An arginine stood out on the helical surface of the target, where the starting design surrounded it with both acidic and hydrophobic side chains. The target was a phenylalanine-tRNA ligase class II N-terminal domain-containing protein from Hymenobacter, and the design was an 83-residue minibinder. All structures and binding effects described here were computed, and none was measured.

Target sequence: MTVPTFDFSALDTKAACDEALTPARALLKDLTNRDINLDYRGDKAETRADNAKNTLIGVQSRLDGVNDQLADLPAGTSRRRLELEAEQARLVAQQKELALRGASGAAQALAELAEVRTEAELEVVTAFVTQLEAHRETRTA

Starting binder sequence: SPPPLSPEAQAVLDAFIEVVKDEDSLDDIIDEIFDLQYDLQGDSPEAQGILDGLLDVAMEYKDKDDLAEGKEEIVEEYVRLNQ

Predicted complex (target, then binder):
């Protein structure tokens, strides 16, 4: 993807270049910070999705163990059965909560879109600042 | 009598509780508890028990939409579970 070549012929002096450079550099700083924050959030979201998947496997394994122990108990109410049923209910609740947290392919896609948009804008503004700095250096007044 | 909590797991959980006090979202707290369940799964069954208890409280107060009380109750539950 090629970036545009900007026309600075209206900026005849270093001072005129600086009037444009000041807000352009501020925008560049803001875009750079946004890109860093989006990269961090994307990395954290990816790690969290992997952790949620692995935690769900562990929760399922614990639930399978509880179910096996319940199947081995004599029929009827006992303290052990009540404890296992409470643990079963807890693990089911954790499964449901993890399913809510690991499920959004759309959110992942939109986060990627935001990253790509920010990177494209950063590339264009960087080219503007770089070309304007070069033009400024050619001005004698 | 539950197995003892490793010194490393104890330090991680203590640090987490200090972070809870400054969090502004119960959803973020729940996410971190699940992260700790993963990070500590090979360490100590006591750590999982503590995290299960904290997760119960966090999910309850998320349902109530009460961040301030939720944070207080998570800290108090941690103290209770660590006794």
């Amino acid at each position: 993807m090629t970036v545009p070549t900007f026309d600075f012929s209206a900026l005849d002096t270093k001072a005129a270049c600086d009037e444009a450079l000041t807000p352009a550099r501020a925008l560049l700083k803001d875009l750079t910070n946004r890109d860093i924050n989006l990269d961090y959030r994307g990395d954290k979201a990816e790690t969290r999705a992997d952790n949620a998947k692995n935690t769900l496997i562990g929760v399922q394994s614990r639930l399978d163990g509880v179910n096996d122990q319940l199947a081995d108990l004599p029929a009827g109410t006992s303290r052990r059965r009540l404890e296992l049923e409470a643990e079963q209910a807890r693990l089911v609740a954790q499964q449901k909560e993890l399913a809510l947290r690991g499920a959004s392919g759309a959110a992942q896609a939109l986060a990627e879109l935001a990253e790509v948009r920010t990177e494209a804008e950063l590339e264009v503004v960087t080219a503007f600042v770089t070309q304007l700095e070069a033009h400024r250096e050619t001005r004698t007044a | 009598s539950p197995p003892p909590l490793s010194p490393e797991a104890q330090a991680v959980l203590d640090a987490f509780i200090e972070v809870v006090k400054d969090e502004d979202s119960l959803d973020d707290i729940i996410d971190e508890i699940f992260d700790l369940q993963y990070d500590l799964q090979g360490d100590s069954p006591e750590a999982q028990g503590i995290l299960d208890g904290l997760l119960d409280v966090a999910m309850e107060y998320k349902d109530k939409d009460d961040l301030a009380e939720g944070k207080e109750e998570i800290v108090e539950e941690y103290v209770r579970l660590n006794q």

Each variant carried one or more swaps in the binder and was compared with its parent, the best design up to that point.

## Variant 1: position 62

Swapping Lys62 to Pro likely made the design a looser binder than the parent. Lys62, in helix 3, had formed a salt bridge with target Glu97, despite lying near the positive Arg101. The variant could not be placed reliably on the target, plausibly because proline both removed the charge and strained the helix.

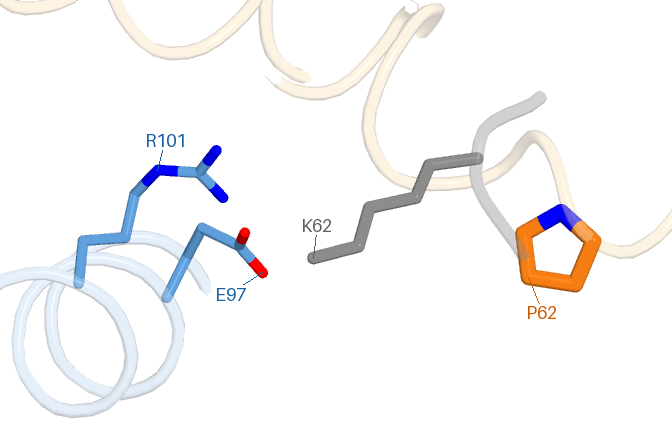
Lys62 to Pro is overlaid on the parent's pose, with the old side chain in gray, the new one in orange, and target Glu97 and Arg101 in blue. Here and below, any dashes link polar atoms that lie close in one sampled model; the description keeps to bonds found in a majority of the models.

## Variant 2: positions 31 and 38

The model suggested that Asp31 to Trp with Tyr38 to Asn, both in helix 2, left affinity higher than before. Asp31 had formed salt bridges with target Arg48 and Arg101. Trp31 lay against both and reached Gln108 and Ala111, consistent with the tendency of indole rings to stack on arginine.

Position 38 traded target Asn51 and Asn54 for Thr55. The binder also shifted, bringing helix 1 against target Asn33, Ile36 and Tyr40. The variant became the parent, though this comparison could not divide the credit between its swaps.

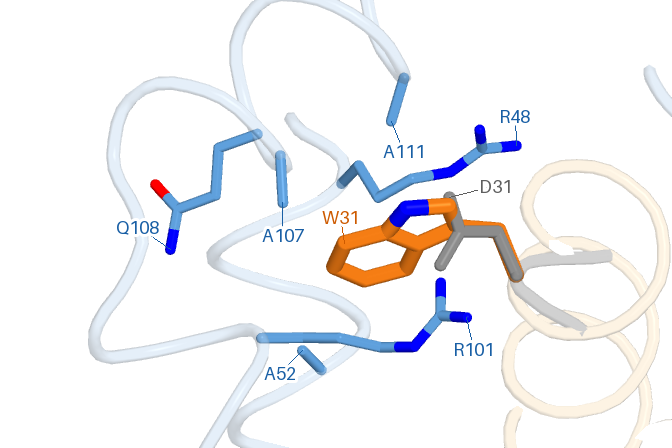
Asp31 to Trp is shown near target Arg48, Arg101, Gln108 and Ala111, with the old binder overlaid on the new pose.

## Variant 3: position 34

After Phe34 to Val, the binder was predicted to hold the target more tightly than the parent did. The ring on helix 2 had touched target Thr55, Gln94, Glu97, Leu98 and Arg101, whereas valine nestled against Asn51, Ala52 and Leu98. Binder Asp35 and Asn38 gained hydrogen bonds to target Asn51, suggesting that the smaller side chain let the helix settle better. Although binder Ala15 lost its contacts, the swap was kept.

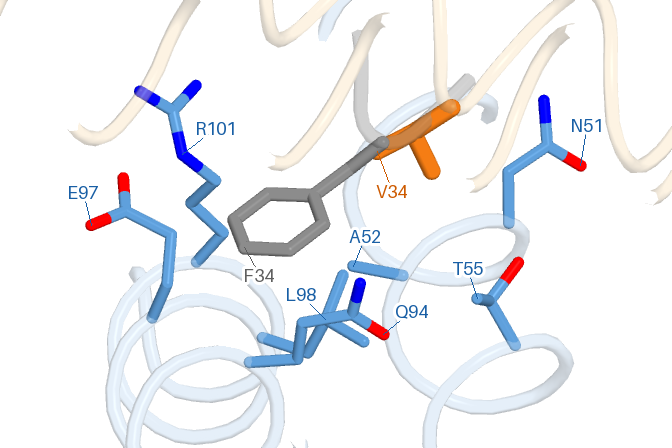
Phe34 to Val is shown among target Asn51, Ala52, Thr55, Leu98 and Arg101.

## Variant 4: position 31

With Trp31 to Asp in place, the modelled binder appeared to underperform the parent by a wide margin. The indole had rested on target Arg48 and Arg101, and without it no dependable binding arrangement emerged. A broad aromatic face seemed to suit these arginines better than a small opposite charge, and Trp31 stayed.

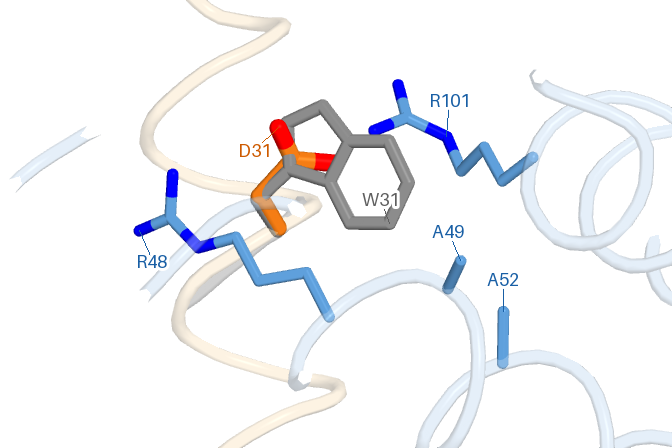
Trp31 to Asp is overlaid on the parent's pose beside target Arg48, Ala49, Ala52 and Arg101.

## Variant 5: positions 35 and 56

With Asp35 to Leu and Asp56 to Ala applied, predicted binding was sharply reduced. Asp35 had paired with target Arg48 and hydrogen-bonded to Asn51, while Asp56, in helix 3, had done likewise with Arg90 and Gln94. The variant's placement was uncertain. Neither nonpolar replacement could supply such bonds, but their separate costs were unknown. Both aspartates were retained.

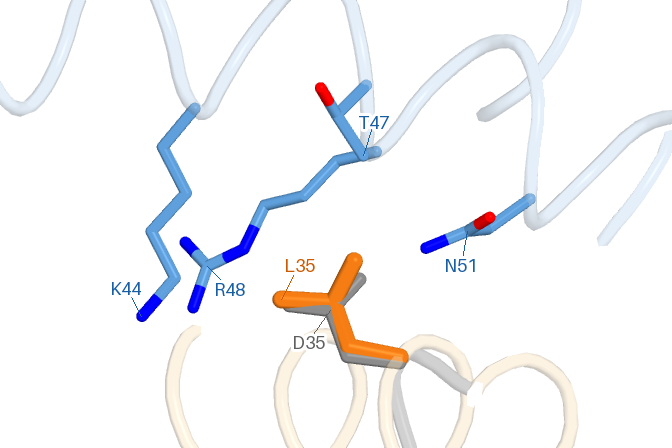
Asp35 to Leu is overlaid on the parent's pose near target Lys44, Thr47, Arg48 and Asn51.

## Variant 6: position 11

The Ala11 to Lys variant was predicted to bind the target better. Ala11, in helix 1, had made no steady contact, whereas lysine reached target Ile36, presumably through the hydrocarbon part of its long side chain. Binder Glu8 also met target Tyr40, and binder Ala15 returned to Asn33 and Ile36. Lys11 was carried forward.

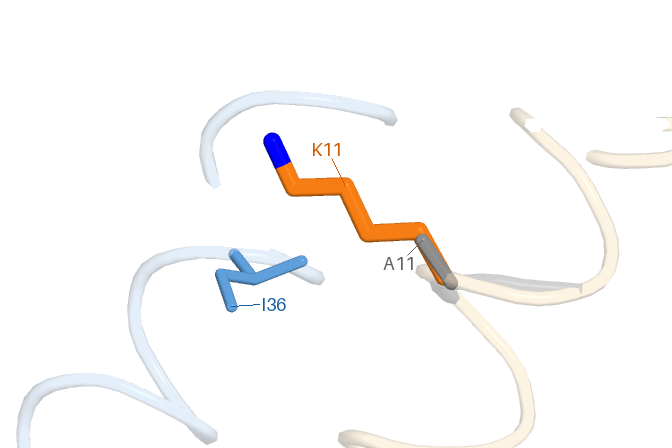
Ala11 to Lys is shown beside target Ile36, with the old binder overlaid on the new pose.

## Variant 7: position 35

Swapping Asp35 to Gln likely made the design a far looser binder. In this parent, Asp35 had salt bridges to target Arg41 and Arg48 and a hydrogen bond to Asn51. Glutamine can still form hydrogen bonds, yet the variant found no well-defined position. The negative charge, perhaps with the shorter reach, therefore seemed important, and Asp35 stayed.

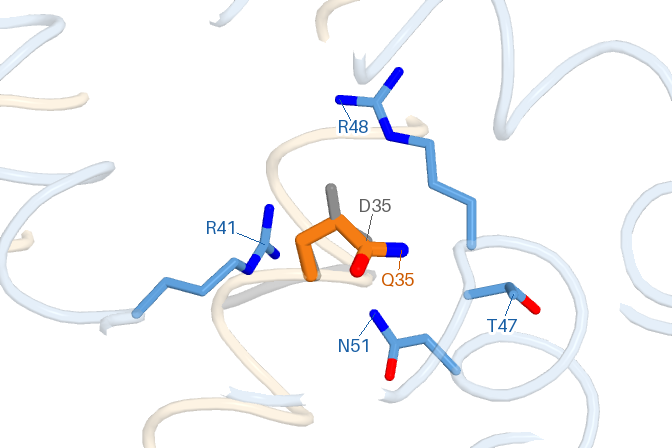
Asp35 to Gln is overlaid on the parent's pose near target Arg41, Thr47, Arg48 and Asn51.

## Variant 8: position 59

The model suggested that Met59 to Phe raised affinity for the target. Met59, in helix 3, had lain along target Ala93, Gln94 and Glu97. The ring exchanged Ala93 for Leu98, a plausible hydrophobic partner. Meanwhile, binder Val34 moved from target Leu98 to Thr55, and binder Gln37 replaced Asn38 in hydrogen bonding to that threonine. This variant became the parent.

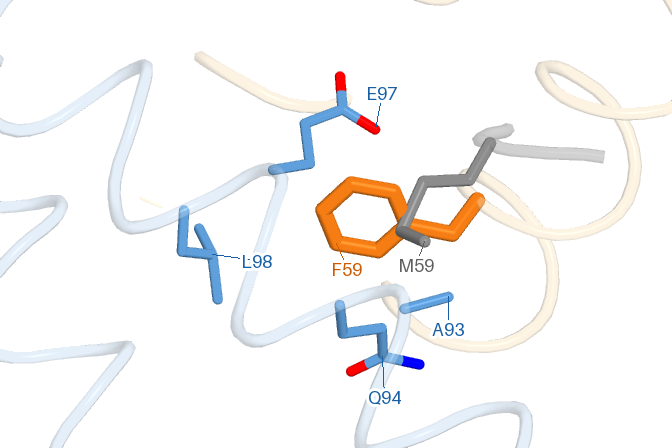
Met59 to Phe is shown against target Ala93, Gln94, Glu97 and Leu98.

## Variant 9: position 40

After Leu40 to Phe, the binder was expected to hold on about as tightly as the parent. Both side chains leaned from helix 2 against target Tyr40, so an aromatic ring apparently added little to that contact. The swap was not adopted here.

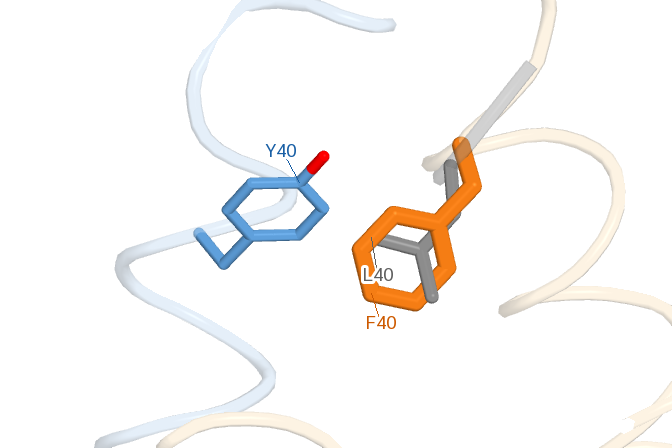
Leu40 to Phe is shown next to target Tyr40.

## Variant 10: positions 31, 34, 40 and 59

With Trp31 to Asp, Val34 to Phe, Leu40 to Phe and Phe59 to Pro in place, predicted binding fell far short of the parent's. No trustworthy complex emerged, and the variant was dropped. The first two swaps undid favorable choices facing target Arg48, Asn51 and Arg101. Proline removed the ring from target Gln94, Glu97 and Leu98 and may have distorted helix 3, but no single swap could be blamed.

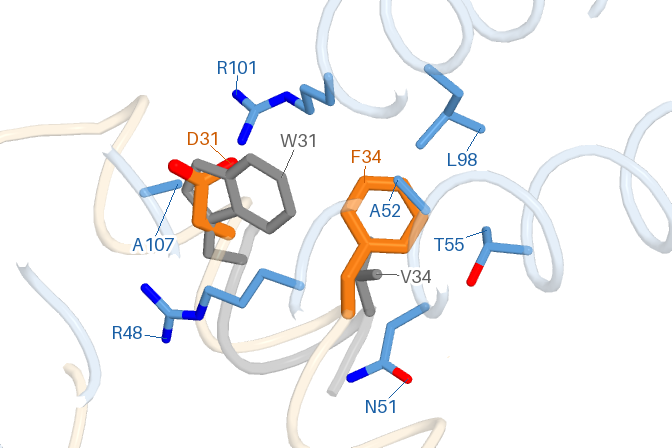
Trp31 to Asp and Val34 to Phe are overlaid on the parent's pose near target Arg48, Asn51, Ala52, Thr55 and Arg101.

## Variant 11: positions 8 and 18

With Glu8 to Pro and Glu18 to Ser applied, computed binding was greatly reduced. Glu8 had rested against target Tyr40, while Glu18 had touched Asn33 and formed a salt bridge with Lys29. The shorter replacements only grazed Tyr40 and Asn33, and the bridge was lost, suggesting a weaker hold by helix 1. Neither swap was kept.

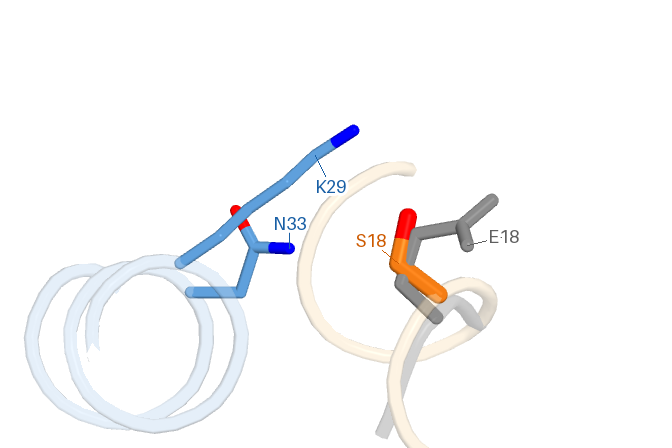
Glu18 to Ser is shown with target Lys29 and Asn33.

## Variant 12: position 31

The Trp31 to Asp variant of the current parent was predicted to bind far worse. Aspartate formed salt bridges with target Arg48 and Arg101 but gave up the indole's contacts with Ala52 and Ala107. Binder Asp35 also lost its close packing against Arg48. Charge pairing apparently could not replace the ring's broad coverage, and Trp31 remained.

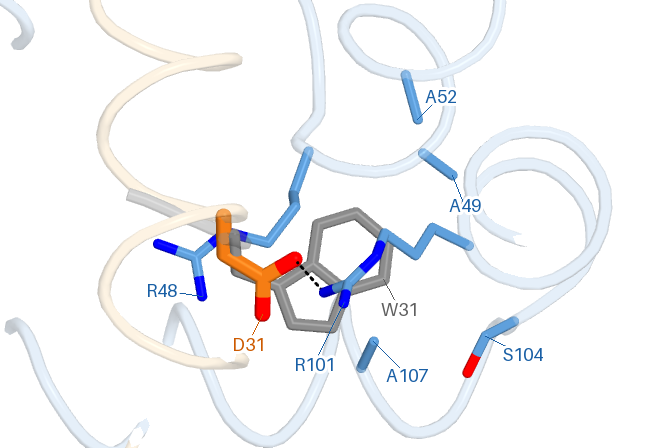
Trp31 to Asp is shown among target Arg48, Ala52, Arg101, Ser104 and Ala107.

## Variant 13: positions 38, 39, 55 and 62

Together, Asn38 to Ser, Asp39 to Glu, Leu55 to Gln and Lys62 to Phe likely made a much looser binder. Asn38 had hydrogen-bonded to target Glu46 and Asn51, Asp39 had paired with target Arg41, and Lys62 with target Glu97. Leu55 had made only glancing contact. The variant's binding geometry was unresolved, so the loss of several polar links was only a plausible explanation. The parent stood.

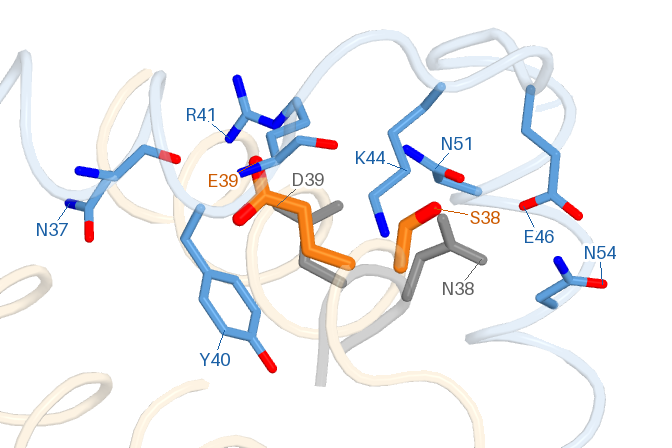
Asn38 to Ser and Asp39 to Glu are overlaid on the parent's pose near target Tyr40, Arg41, Glu46 and Asn51.

## Variant 14: positions 8 and 59

The model suggested that Glu8 to Ala with Phe59 to Ala left affinity far lower than before. The swaps trimmed the side chains that had met target Tyr40 and the Gln94, Glu97 and Leu98 patch, respectively, and the binder no longer docked convincingly. Lost contact surface at either site or both could have been responsible. Both swaps were discarded.

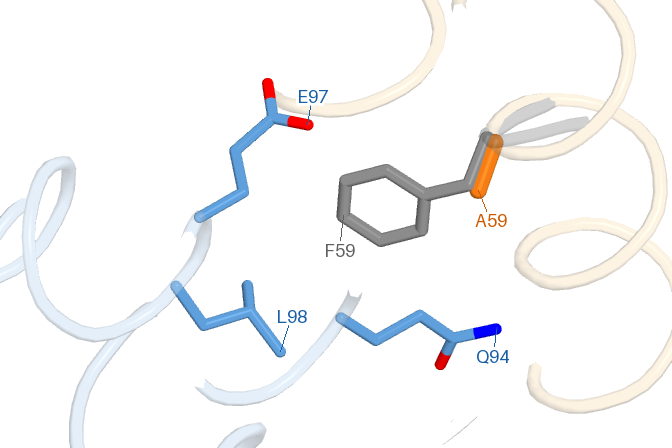
Phe59 to Ala is overlaid on the parent's pose beside target Gln94, Glu97 and Leu98.

## Variant 15: position 52

After Asp52 to Ser, the modelled binder held the target about as tightly as the parent did. A salt bridge from helix 3 to target Arg62 became a hydrogen bond, and binder Asp39 gained a backbone hydrogen bond with target Lys44. A neutral polar group seemed sufficient here, and the parent was unchanged.

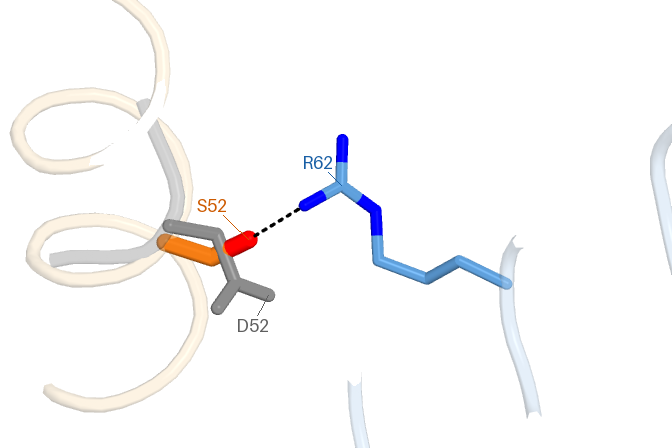
Asp52 to Ser is shown beside target Arg62.

## Variant 16: positions 22, 40, 59 and 78

With Asp22 to Ser, Leu40 to Phe, Phe59 to Met and Tyr78 to Phe in place, the binder was predicted to outbind the parent. Asp22, in helix 1, had sat near the like charge of target Asp30, whereas serine hydrogen-bonded to Asp30 and Arg34. Phe40 kept the contact with target Tyr40, Met59 returned to target Ala93, Gln94 and Glu97, and position 78, in helix 4, made no steady contact either way.

Relief of charge repulsion was an attractive explanation, but Ser22 was never tested alone. All four swaps were carried forward, including methionine, although phenylalanine had been preferred at position 59 in isolation.

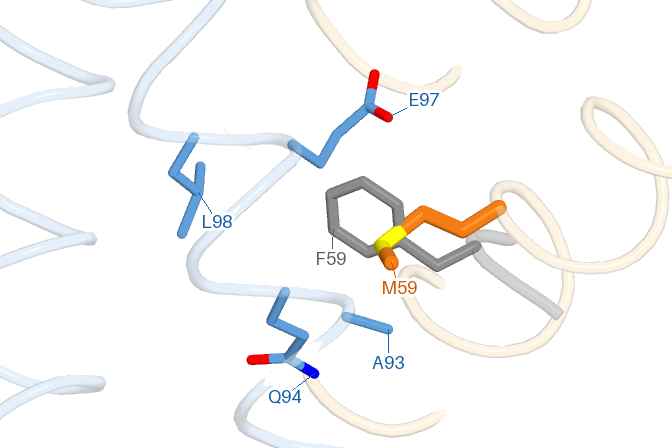
Phe59 to Met is shown against target Ala93, Gln94, Glu97 and Leu98.

## Variant 17: positions 38 and 62

With Asn38 to Tyr and Lys62 to Glu applied, predicted binding was severely reduced. Asn38 had hydrogen-bonded to target Asn54, Thr55 and the backbone of Asn51, a network that bulky tyrosine might not fit. Glu62 put an acid where lysine had paired with target Glu97, inviting repulsion. The modelled complex was too uncertain to confirm either effect, and the parent was kept.

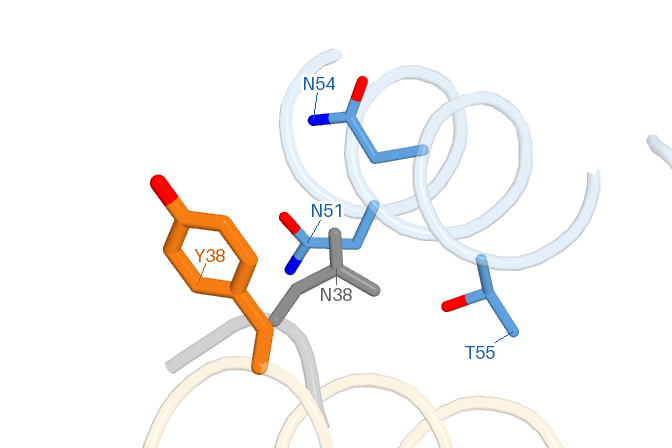
Asn38 to Tyr is shown with target Asn51, Asn54 and Thr55.

## Variant 18: positions 15, 37, 39 and 62

The variant combining Ala15 to Met, Gln37 to Leu, Asp39 to Glu and Lys62 to Asn was predicted to bind far worse. Position 39 lost its salt bridges to target Arg41 and Lys44, and position 62 lost its bridge to Glu97. Met15 only brushed target Ile36 and Asn37, while position 37 remained marginal. Binder Glu8 and Lys11 also lost contacts, hinting that helix 1 had been displaced. New contacts from binder Val19 and Glu32 evidently did not compensate, and the variant was dropped.

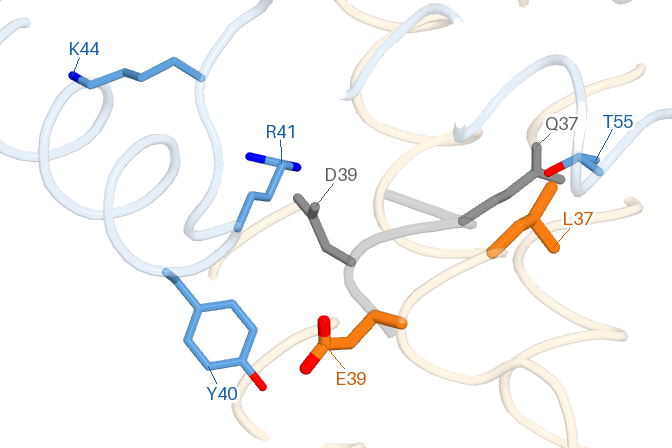
Asp39 to Glu and Gln37 to Leu are shown with target Tyr40, Arg41, Lys44 and Thr55.

## Variant 19: position 38

Swapping Asn38 to Glu likely made the design a far looser binder than the parent. Glutamate still touched target Asn51 and Asn54, but it lost asparagine's hydrogen bonds and brought a negative charge near target Glu46. Both changes probably contributed, and Asn38 was retained.

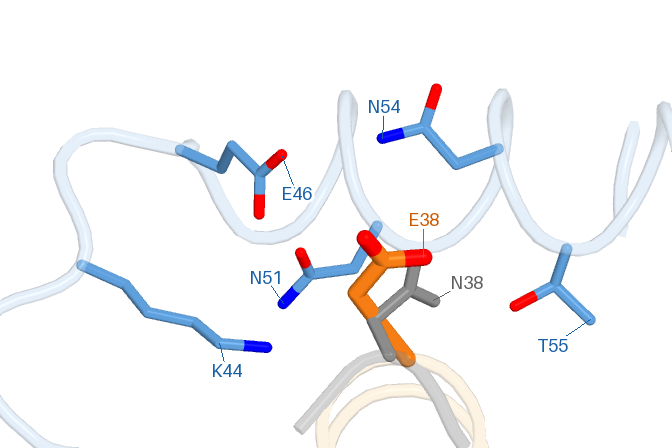
Asn38 to Glu is shown among target Lys44, Glu46, Asn51, Asn54 and Thr55.

## Final design and site preferences

Variant 16 was the best design overall and was predicted to bind far better than the start. It carried Ala11 to Lys, Asp22 to Ser, Asp31 to Trp, Phe34 to Val, Tyr38 to Asn, Leu40 to Phe and Tyr78 to Phe.

Final binder sequence: SPPPLSPEAQKVLDAFIEVVKSEDSLDDIIWEIVDLQNDFQGDSPEAQGILDGLLDVAMEYKDKDDLAEGKEEIVEEFVRLNQ

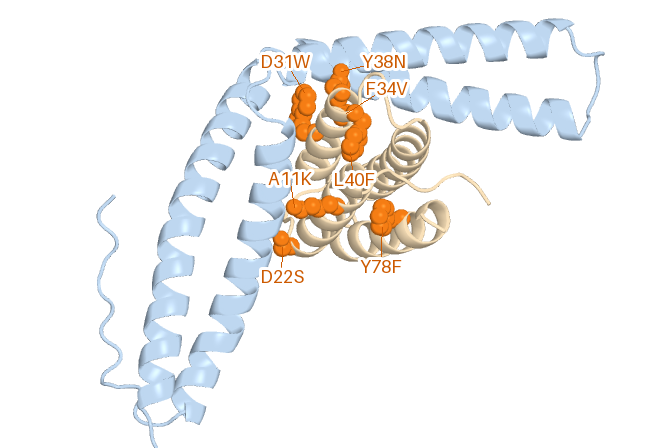
The final complex is shown with the target in pale blue, the binder in pale orange, and side chains that differ from the start as orange spheres.

The predictions favored an interface centered on binder helix 2. Its clearest preferences were a broad aromatic ring at position 31 against target Arg48 and Arg101, a compact hydrophobic residue at 34, aspartate at 35 for target Arg41 and Arg48, and a short neutral amide at 38 for target Asn51, Asn54 and Thr55.

On helix 1, they favored a long side chain at position 11 to reach target Ile36 and, less certainly, a neutral hydrogen-bonding group at 22. On helix 3, they favored a sizeable hydrophobic residue at 59 and lysine at 62 opposite target Glu97. Binder Glu8, Glu18, Asp39 and Asp56 seemed worth keeping, though they were changed only in combination. Position 40 tolerated leucine or phenylalanine, and position 52 aspartate or serine.

The predictions argued against prolines in the contacting helices, acids beside target Glu46 or Glu97, and loss of the charge at position 35. They also argued against answering every target arginine with an acid, since tryptophan was strongly preferred at position 31 even when aspartate formed its salt bridges.